# Fitting a minibinder to an oily helix

How does a protein recognize a helix that offers so few polar handles? This site on cytochrome oxidase complex assembly protein 1, from Delphacidae, consists mostly of hydrophobic and small side chains, with scattered hydroxyl groups and a neighboring loop. A binder has to cover that oily surface while accommodating the polar groups it buries.

The target sequence, which may be one domain of the protein: MVQMMTLVKLTSICGFACVATMSSYQFYITKKAQERPYFKDAMEILRDHSAAKKLLGEPVQSGFVDALSGRSRGDESKVDLYVNVKGSKLKGELFINAISNEEGNWLLNRVELEMKDKAGGKVLIYDRNSTEDSSAHEILQ

The starting design, a 66-residue minibinder: DPELILKILKIQASILKDILKAVKEKKEKGEGEDEEEKKILKIEEKILESLLKLLEKFEKKIKRNL

Computed backbone of the complex, before any changes:
Amino acid sequence: MVQMMTLVKLTSICGFACVATMSSYQFYITKKAQERPYFKDAMEILRDHSAAKKLLGEPVQSGFVDALSGRSRGDESKVDLYVNVKGSKLKGELFINAISNEEGNWLLNRVELEMKDKAGGKVLIYDRNSTEDSSAHEILQ
Amino acid sequence: DPELILKILKIQASILKDILKAVKEKKEKGEGEDEEEKKILKIEEKILESLLKLLEKFEKKIKRNL
Repeated sequence: MVQMMTLVKLTSICGFACVATMSSYQFYITKKAQERPYFKDAMEILRDHSAAKKLLGEPVQSGFVDALSGRSRGDESKVDLYVNVKGSKLKGELFINAISNEEGNWLLNRVELEMKDKAGGKVLIYDRNSTEDSSAHEILQ
Repeated sequence: DPELILKILKIQASILKDILKAVKEKKEKGEGEDEEEKKILKIEEKILESLLKLLEKFEKKIKRNL
């Protein structure tokens, strides 16, 4: 026969252990994602983007990286990440898409900012194809 | 290590299921229990069920991102 206080104690201890395990793993995965060069490049581009600065307000800081969500995906050649970002005025979500070349180097492909305020909508911060339009002459060389 | 974490979470889920079974059995017997104890047992059952659902969702996220 199990006493009620014993059940309450077991539930609390086991529940805390479960939450601690999940939180620790999520923190670990987030830290690994933040150390990637394409993440650092995307944040630098965001912080320098004039429209994003006006919408979010300075300073713009990265928050939690949602590396375990169903929206964040990655394999050996391509990665999609969603990152919470905040400024002094608003909060938003940054979408980062990066691709890997044959040499294993990661190139930033697309960066979009989505505001948490529904009126904000999506803002394109970086698109490798658009930037490379000005670099098309390099192909002829 | 995602494989190790999945094994740990499965063990934790098994333990929580055993605790949930004990809570349900104590609720069912209900012998000599006052209303306060019955209320506490209902809360315990709900907490355990919610926690098991949370563990299941987290395990699916880990498997999806392997």

The binder lays two helices along the site, and each trial mutates the running best. All structures and binding effects here, however believable, are computed predictions and have not been measured.

## Trial 1: I8Q/A22L/R64K

Binder residues I8 and A22, in helix 1, graze target T21 and L7 respectively, while R64, in helix 2, brushes target G70. How does I8Q/A22L/R64K fare against the starting design?

It is predicted to fare worse and is dropped. The variant has no reliable modelled pose, so its contacts cannot show which mutation is responsible.

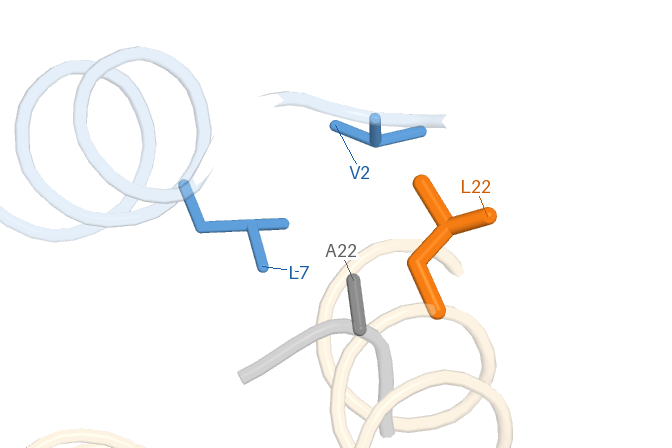
A22L near target V2 and L7, with the old side chain in gray, the new one in orange and target residues in blue. Here and below, any dashes link polar atoms that lie close in one sampled model; the text goes by what most predictions agree on, which may be fewer bonds.

## Trial 2: L54M

In binder helix 2, L54 rests against target M22. Is L54M predicted to bind more strongly?

No, it appears comparable, and the starting design stays. The methionine only skims target M22, so a longer, more flexible hydrophobic chain seems to add nothing.

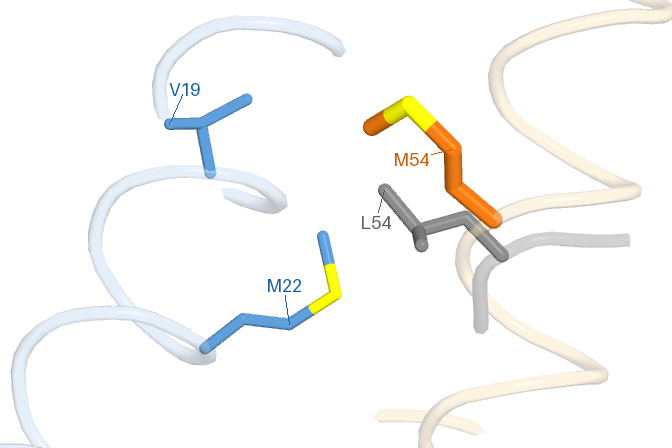
L54M beside target V19 and M22.

## Trial 3: E44D/K61I

Also in helix 2, binder E44 contacts target V8 and T11 and hydrogen-bonds to the latter, while binder K61 leans on target L68. Is E44D/K61I expected to bind worse?

No, it is predicted to bind far better and becomes the running best. Binder D44 keeps the glutamate's contacts, and I61 now meets target G70. Elsewhere, binder P2 reaches target Y28, Q12 hydrogen-bonds to the backbone of target A17, and L16 replaces I19 against target C14. Binder N65 loses its hydrogen bond to target A67 and its packing against target L68.

A shorter acid and a hydrophobic replacement for lysine may let the whole binder settle differently, though neither mutation can be credited alone.

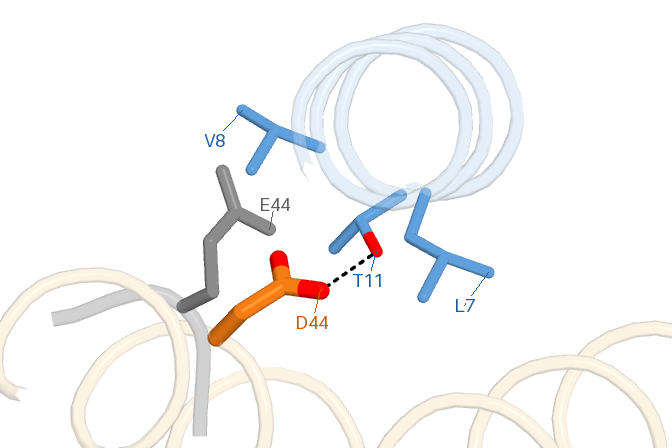
E44D with target L7, V8 and T11.

## Trial 4: K57V/F58I

Binder K57 grazes L68 in the target loop, and its neighbor F58 touches target M22 and L68. How does K57V/F58I compare with the running best?

It fares about equally in the prediction and is not kept. Binder I58 retains both partners, V57 makes no lasting contact, and R64 gains one with target G70. An aromatic ring seems unnecessary at position 58.

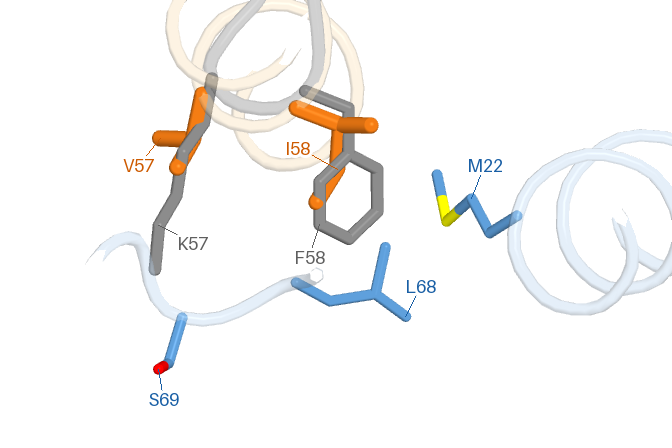
K57V/F58I near target M22, L68 and S69.

## Trial 5: D44H/I61W/R64F

Binder D44 holds target V8 and T11, I61 meets target G70, and R64 lies against target R73 despite their shared positive charge. Is D44H/I61W/R64F predicted to bind more strongly?

No, it appears to bind far more weakly and is discarded. No dependable pose emerges. The rings may be hard to accommodate, outweighing any relief from charge repulsion, but their effects cannot be separated.

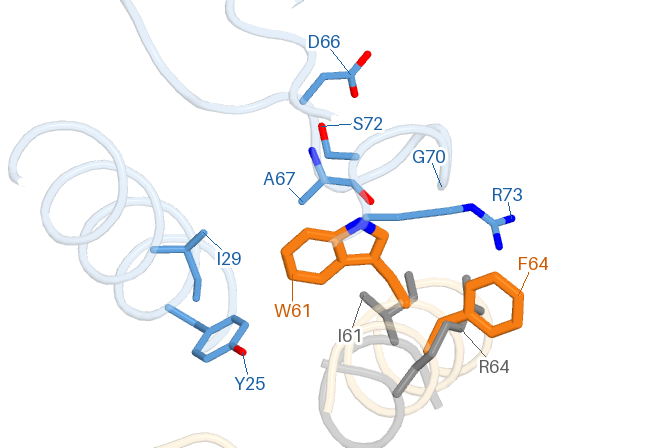
I61W/R64F with target Y25, I29, D66, A67, G70, S72 and R73.

## Trial 6: V23F

In binder helix 1, V23 sits against target L7. Should we expect V23F to bind worse?

Yes, the prediction is far worse, so valine stays. The phenylalanine still touches target L7, but binder K26, a turn away, loses contact with target Q3 and L7. The ring is probably too bulky here and disturbs the neighboring packing.

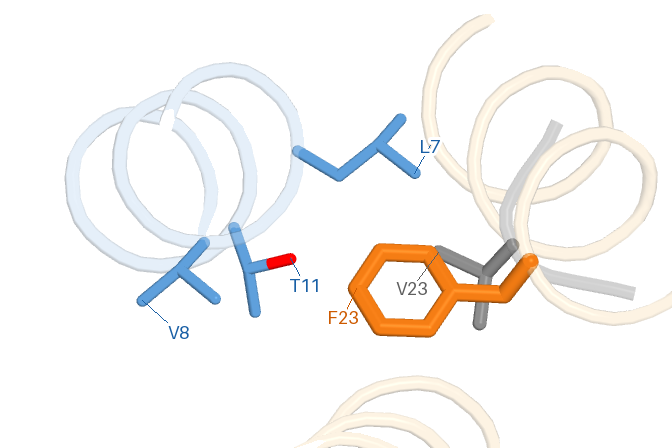
V23F beside target L7, V8 and T11.

## Trial 7: F58M

Binder F58 spans M22 on the target helix and L68 on the target loop. How does F58M fare against the running best?

It is predicted to fare better and is carried forward. Methionine touches the same residues, so the contacts alone do not explain the gain. Its flexible, unbranched chain may fit between them more comfortably than a rigid ring or the branched isoleucine of trial 4.

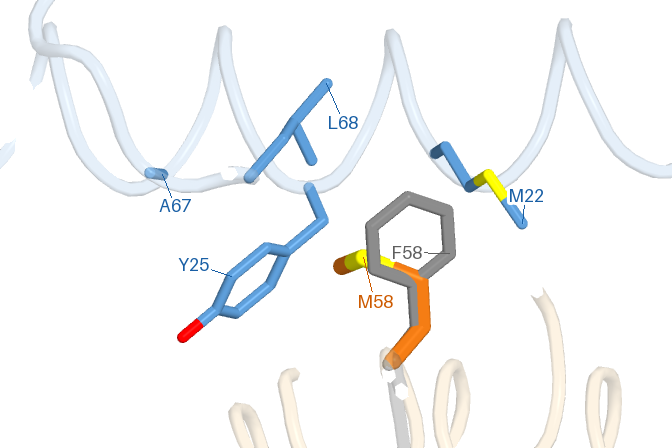
F58M among target M22, Y25, A67 and L68.

## Trial 8: L54M

Binder L54 still rests on target M22, now with binder M58 a turn away. Is L54M predicted to strengthen binding in this setting?

No, it looks comparable, and leucine remains. The methionine keeps contact with target M22, while binder L16 loses target C14. Either side chain appears adequate at position 54.

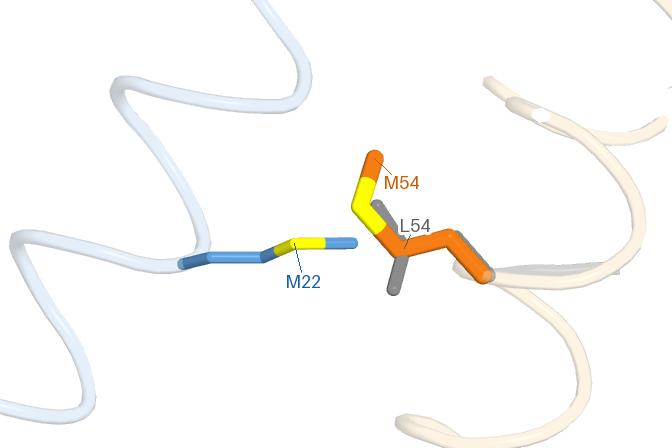
L54M next to target M22.

## Trial 9: Q12Y/E31L/I61A

In helix 1, binder Q12 lies against target C18 and hydrogen-bonds to target T21 and the A17 backbone. Binder E31, in a loop, has no regular partner, and I61 touches target G70. Is Q12Y/E31L/I61A expected to bind worse?

Yes, far worse by prediction, so the running best stands. No trustworthy pose is available to explain why. Tyrosine may crowd the target helix, or alanine may leave the target loop poorly covered.

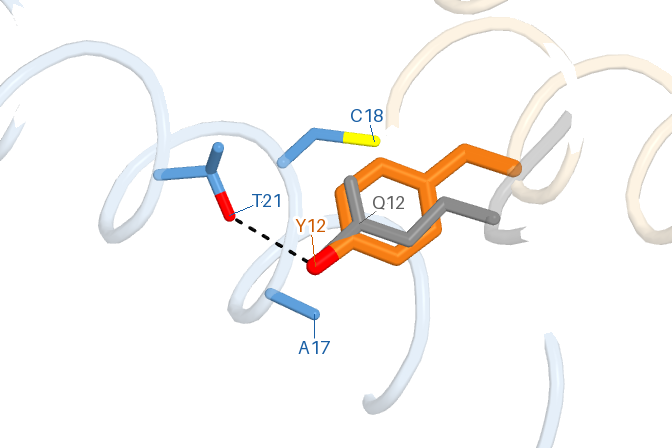
Q12Y with target A17, C18 and T21.

## Trial 10: Q12L/L16F/I19G

Along binder helix 1, Q12 engages target A17, C18 and T21, L16 covers target C14, and I19 meets target L10. How does Q12L/L16F/I19G fare?

It is predicted to fare far worse and is set aside. The variant cannot be placed on the target with confidence. Glycine removes a packing side chain and tends to destabilize helices, while phenylalanine adds bulk, so either could contribute. The result does not tell us whether the glutamine matters.

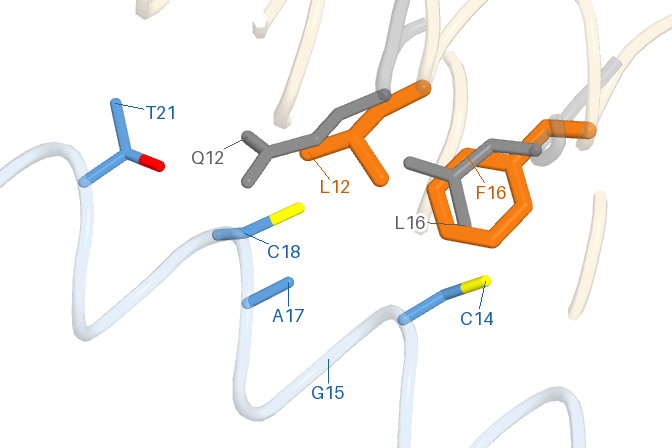
Q12L/L16F along target C14, G15, A17, C18 and T21.

## Trial 11: I19Y/D44N

Binder I19 touches target L10, while D44, on the other binder helix, contacts target V8 and hydrogen-bonds to target T11. Is I19Y/D44N predicted to bind more strongly?

No, it appears far weaker and is not kept. Its pose is uncertain. Tyrosine may be too large for position 19, although losing the charge at position 44 could also matter.

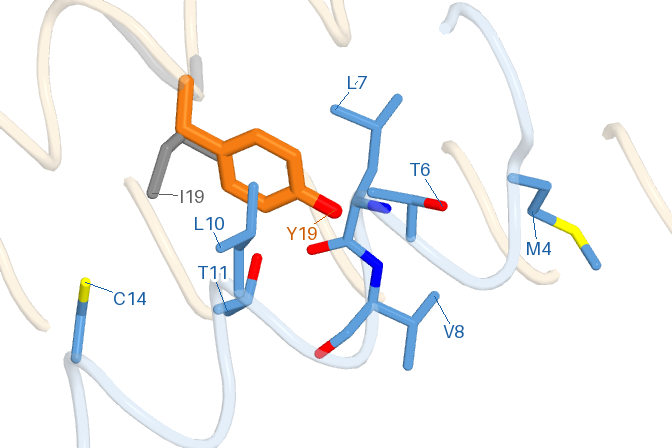
I19Y, with the variant laid onto the earlier design's pose, near target M4, T6, L7, V8, L10, T11 and C14.

## Trial 12: E37M

Early in binder helix 2, E37 lies against target M4. Is E37M likely to bind worse?

No, predicted binding is about equal, and glutamate stays. Methionine touches the same residue. Binder I40 and L41 already cover target M4, which may leave little for another hydrophobic group to bury.

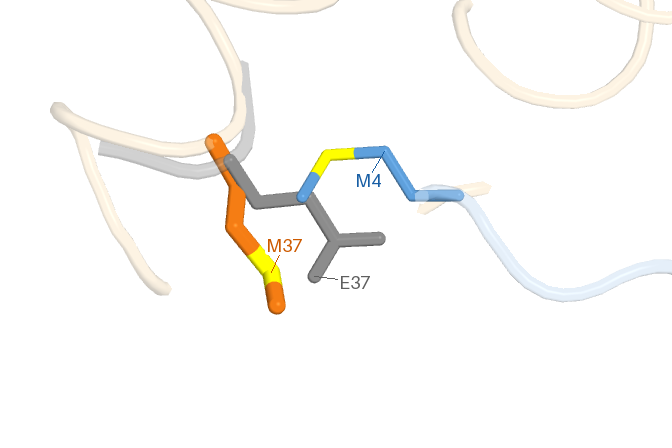
E37M beside target M4.

## Trial 13: P2E/I5F/L48V

At the start of binder helix 1, P2 touches target Y28 and I5 touches target Y25. In helix 2, L48 meets target T11. How does P2E/I5F/L48V compare with the running best?

It is predicted to fare better and takes over as the running best. Binder E2 keeps target Y28 and adds a salt bridge to target K32, F5 spreads across target S24, Y25 and Y28, and V48 stays on target T11. Binder I15 also gains target C14, and A22 replaces K26 against target L7.

The charge pair and broader aromatic packing are both plausible contributors, but this trial isolates neither.

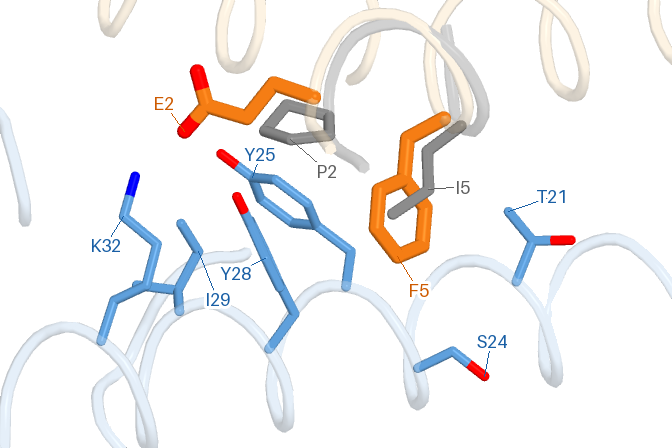
P2E/I5F with target T21, S24, Y25, Y28, I29 and K32.

## Trial 14: Q12L/I62V

Binder Q12 touches target C18 and hydrogen-bonds to target A17 and T21, while I62, late in helix 2, rests on target Y25. Is Q12L/I62V predicted to bind more tightly?

No, it appears comparable and is not adopted. Binder L12 gives up the hydrogen bonds but nestles against target A17 and C18, and V62 keeps target Y25. Binder I8, E31 and I61 gain target T21, M1 and L68 respectively, while binder M58 loses target Y25.

Packing seems able to replace the glutamine's polar bonds. This suggests that trial 10 suffered mainly from L16F, I19G or the combination of mutations.

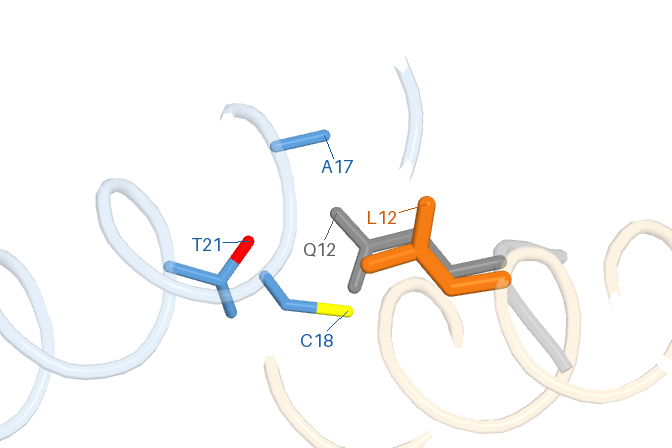
Q12L beside target A17, C18 and T21.

## Trial 15: L54M

In the current running best, binder L54 continues to cover target M22. Is L54M expected to bind worse here?

No, the prediction is about equal, and leucine is retained. Methionine again meets target M22. Similar results in three backgrounds suggest that the two side chains are interchangeable at this position.

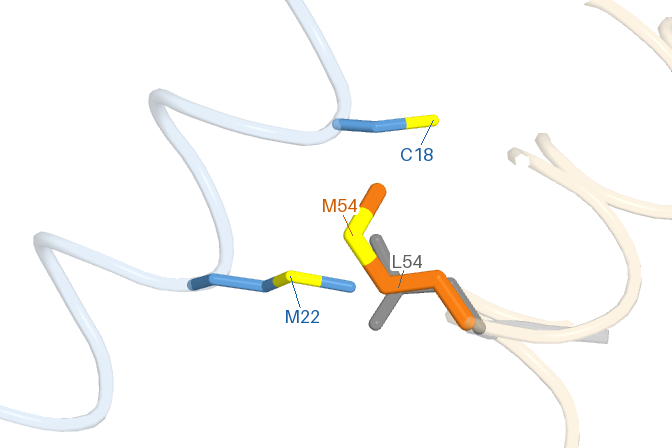
L54M with target C18 and M22.

## Trial 16: F5I/L51F

Binder F5 covers target S24, Y25 and Y28, and L51, midway along helix 2, lies over target G15. How does F5I/L51F fare?

It is predicted to fare worse and is dropped. Binder I5 reaches only target Y25, although F51 adds target C18 and L55 gains target M22. The reduced coverage fits the idea that a ring helps at position 5, but L51F may carry its own cost.

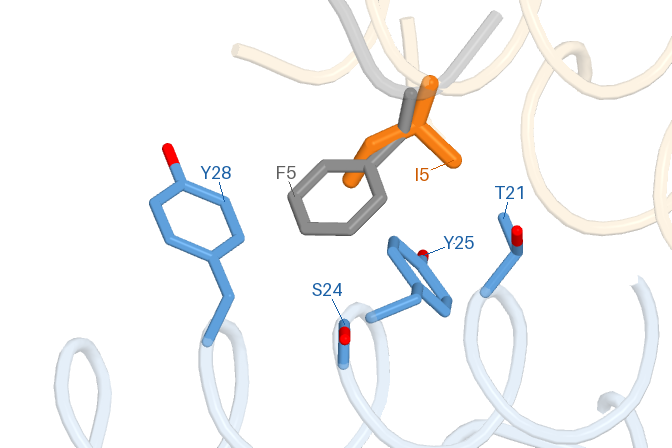
F5I near target T21, S24, Y25 and Y28.

## Trial 17: F5Y

The ring of binder F5 lies against target S24, Y25 and Y28. Is F5Y, which adds a hydroxyl, predicted to bind more strongly?

No, it appears comparable, so phenylalanine stays. Tyrosine keeps those contacts, reaches target T21 and hydrogen-bonds to the side chain and backbone of target S24. The new bonds may only repay the cost of taking the hydroxyl out of water.

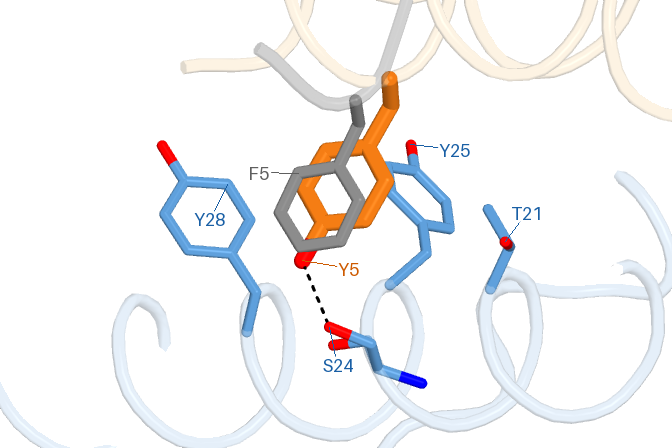
F5Y among target T21, S24, Y25 and Y28.

## Trial 18: I19F

Binder I19 rests against target L10. Should we expect I19F to bind worse?

Yes, it is predicted to bind worse, and isoleucine remains. The ring touches target L7, L10 and T11, while binder K26 gains target L7 and L51 gains target C18. However, binder I15, A22 and D44 lose target C14, L7 and V8 respectively. The ring seems to displace its neighbors, which could also apply to the tyrosine in trial 11.

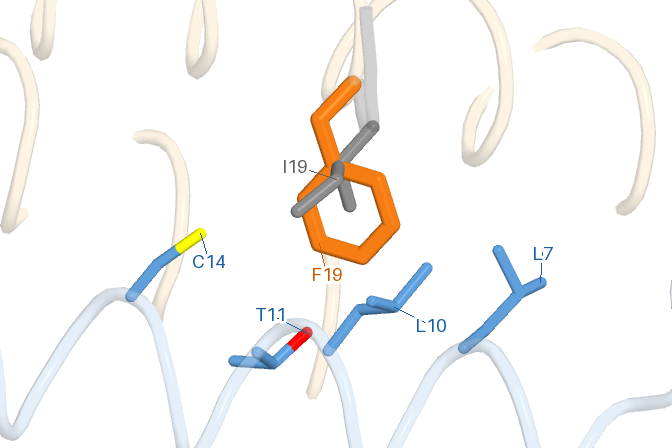
I19F with target L7, L10, T11 and C14.

## The resulting design

The best design overall comes from trial 13 and carries P2E/I5F/E44D/L48V/F58M/K61I. It is predicted to bind far better than the starting design, and its interface is modelled with confidence.

Its sequence: DEELFLKILKIQASILKDILKAVKEKKEKGEGEDEEEKKILKIDEKIVESLLKLLEKMEKIIKRNL

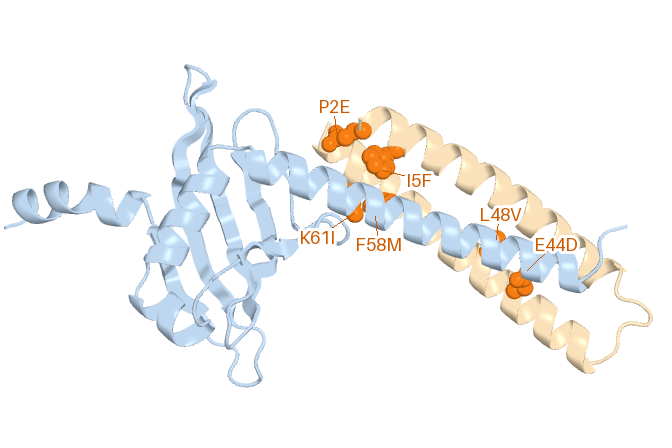
The whole final complex, with the target in pale blue, the binder in pale orange and side chains that differ from the start as orange spheres.

## What this target wants from a binder

The predictions favor a long face of medium-sized hydrophobic side chains. Binder I15, L16, I19 and V23 follow target C14, L10 and L7. On helix 2, binder I40, L41, V48, L51, L54 and L55 track target M4, T11, G15, C18 and M22. At binder position 58, between the target's helix and loop, flexible methionine is preferred to phenylalanine.

The largest predicted gain pairs a short acid at binder position 44, hydrogen-bonded to target T11, with isoleucine at 61 beside target G70. Another favored combination includes an acid at position 2, facing target K32, and a ring at position 5, against target Y25 and Y28. Phenylalanine and tyrosine serve about equally there. Hydrogen bonds are not automatically an advantage, since binder position 12 also tolerates leucine, at least alongside I62V.

The clearest thing to avoid is an aromatic ring at binder position 19 or 23, where phenylalanine alone weakens predicted binding. Combinations that put glycine in helix 1 or several rings along helix 2 are also disfavored. Added bulk seems worthwhile only where the target has room for it and the neighboring contacts survive.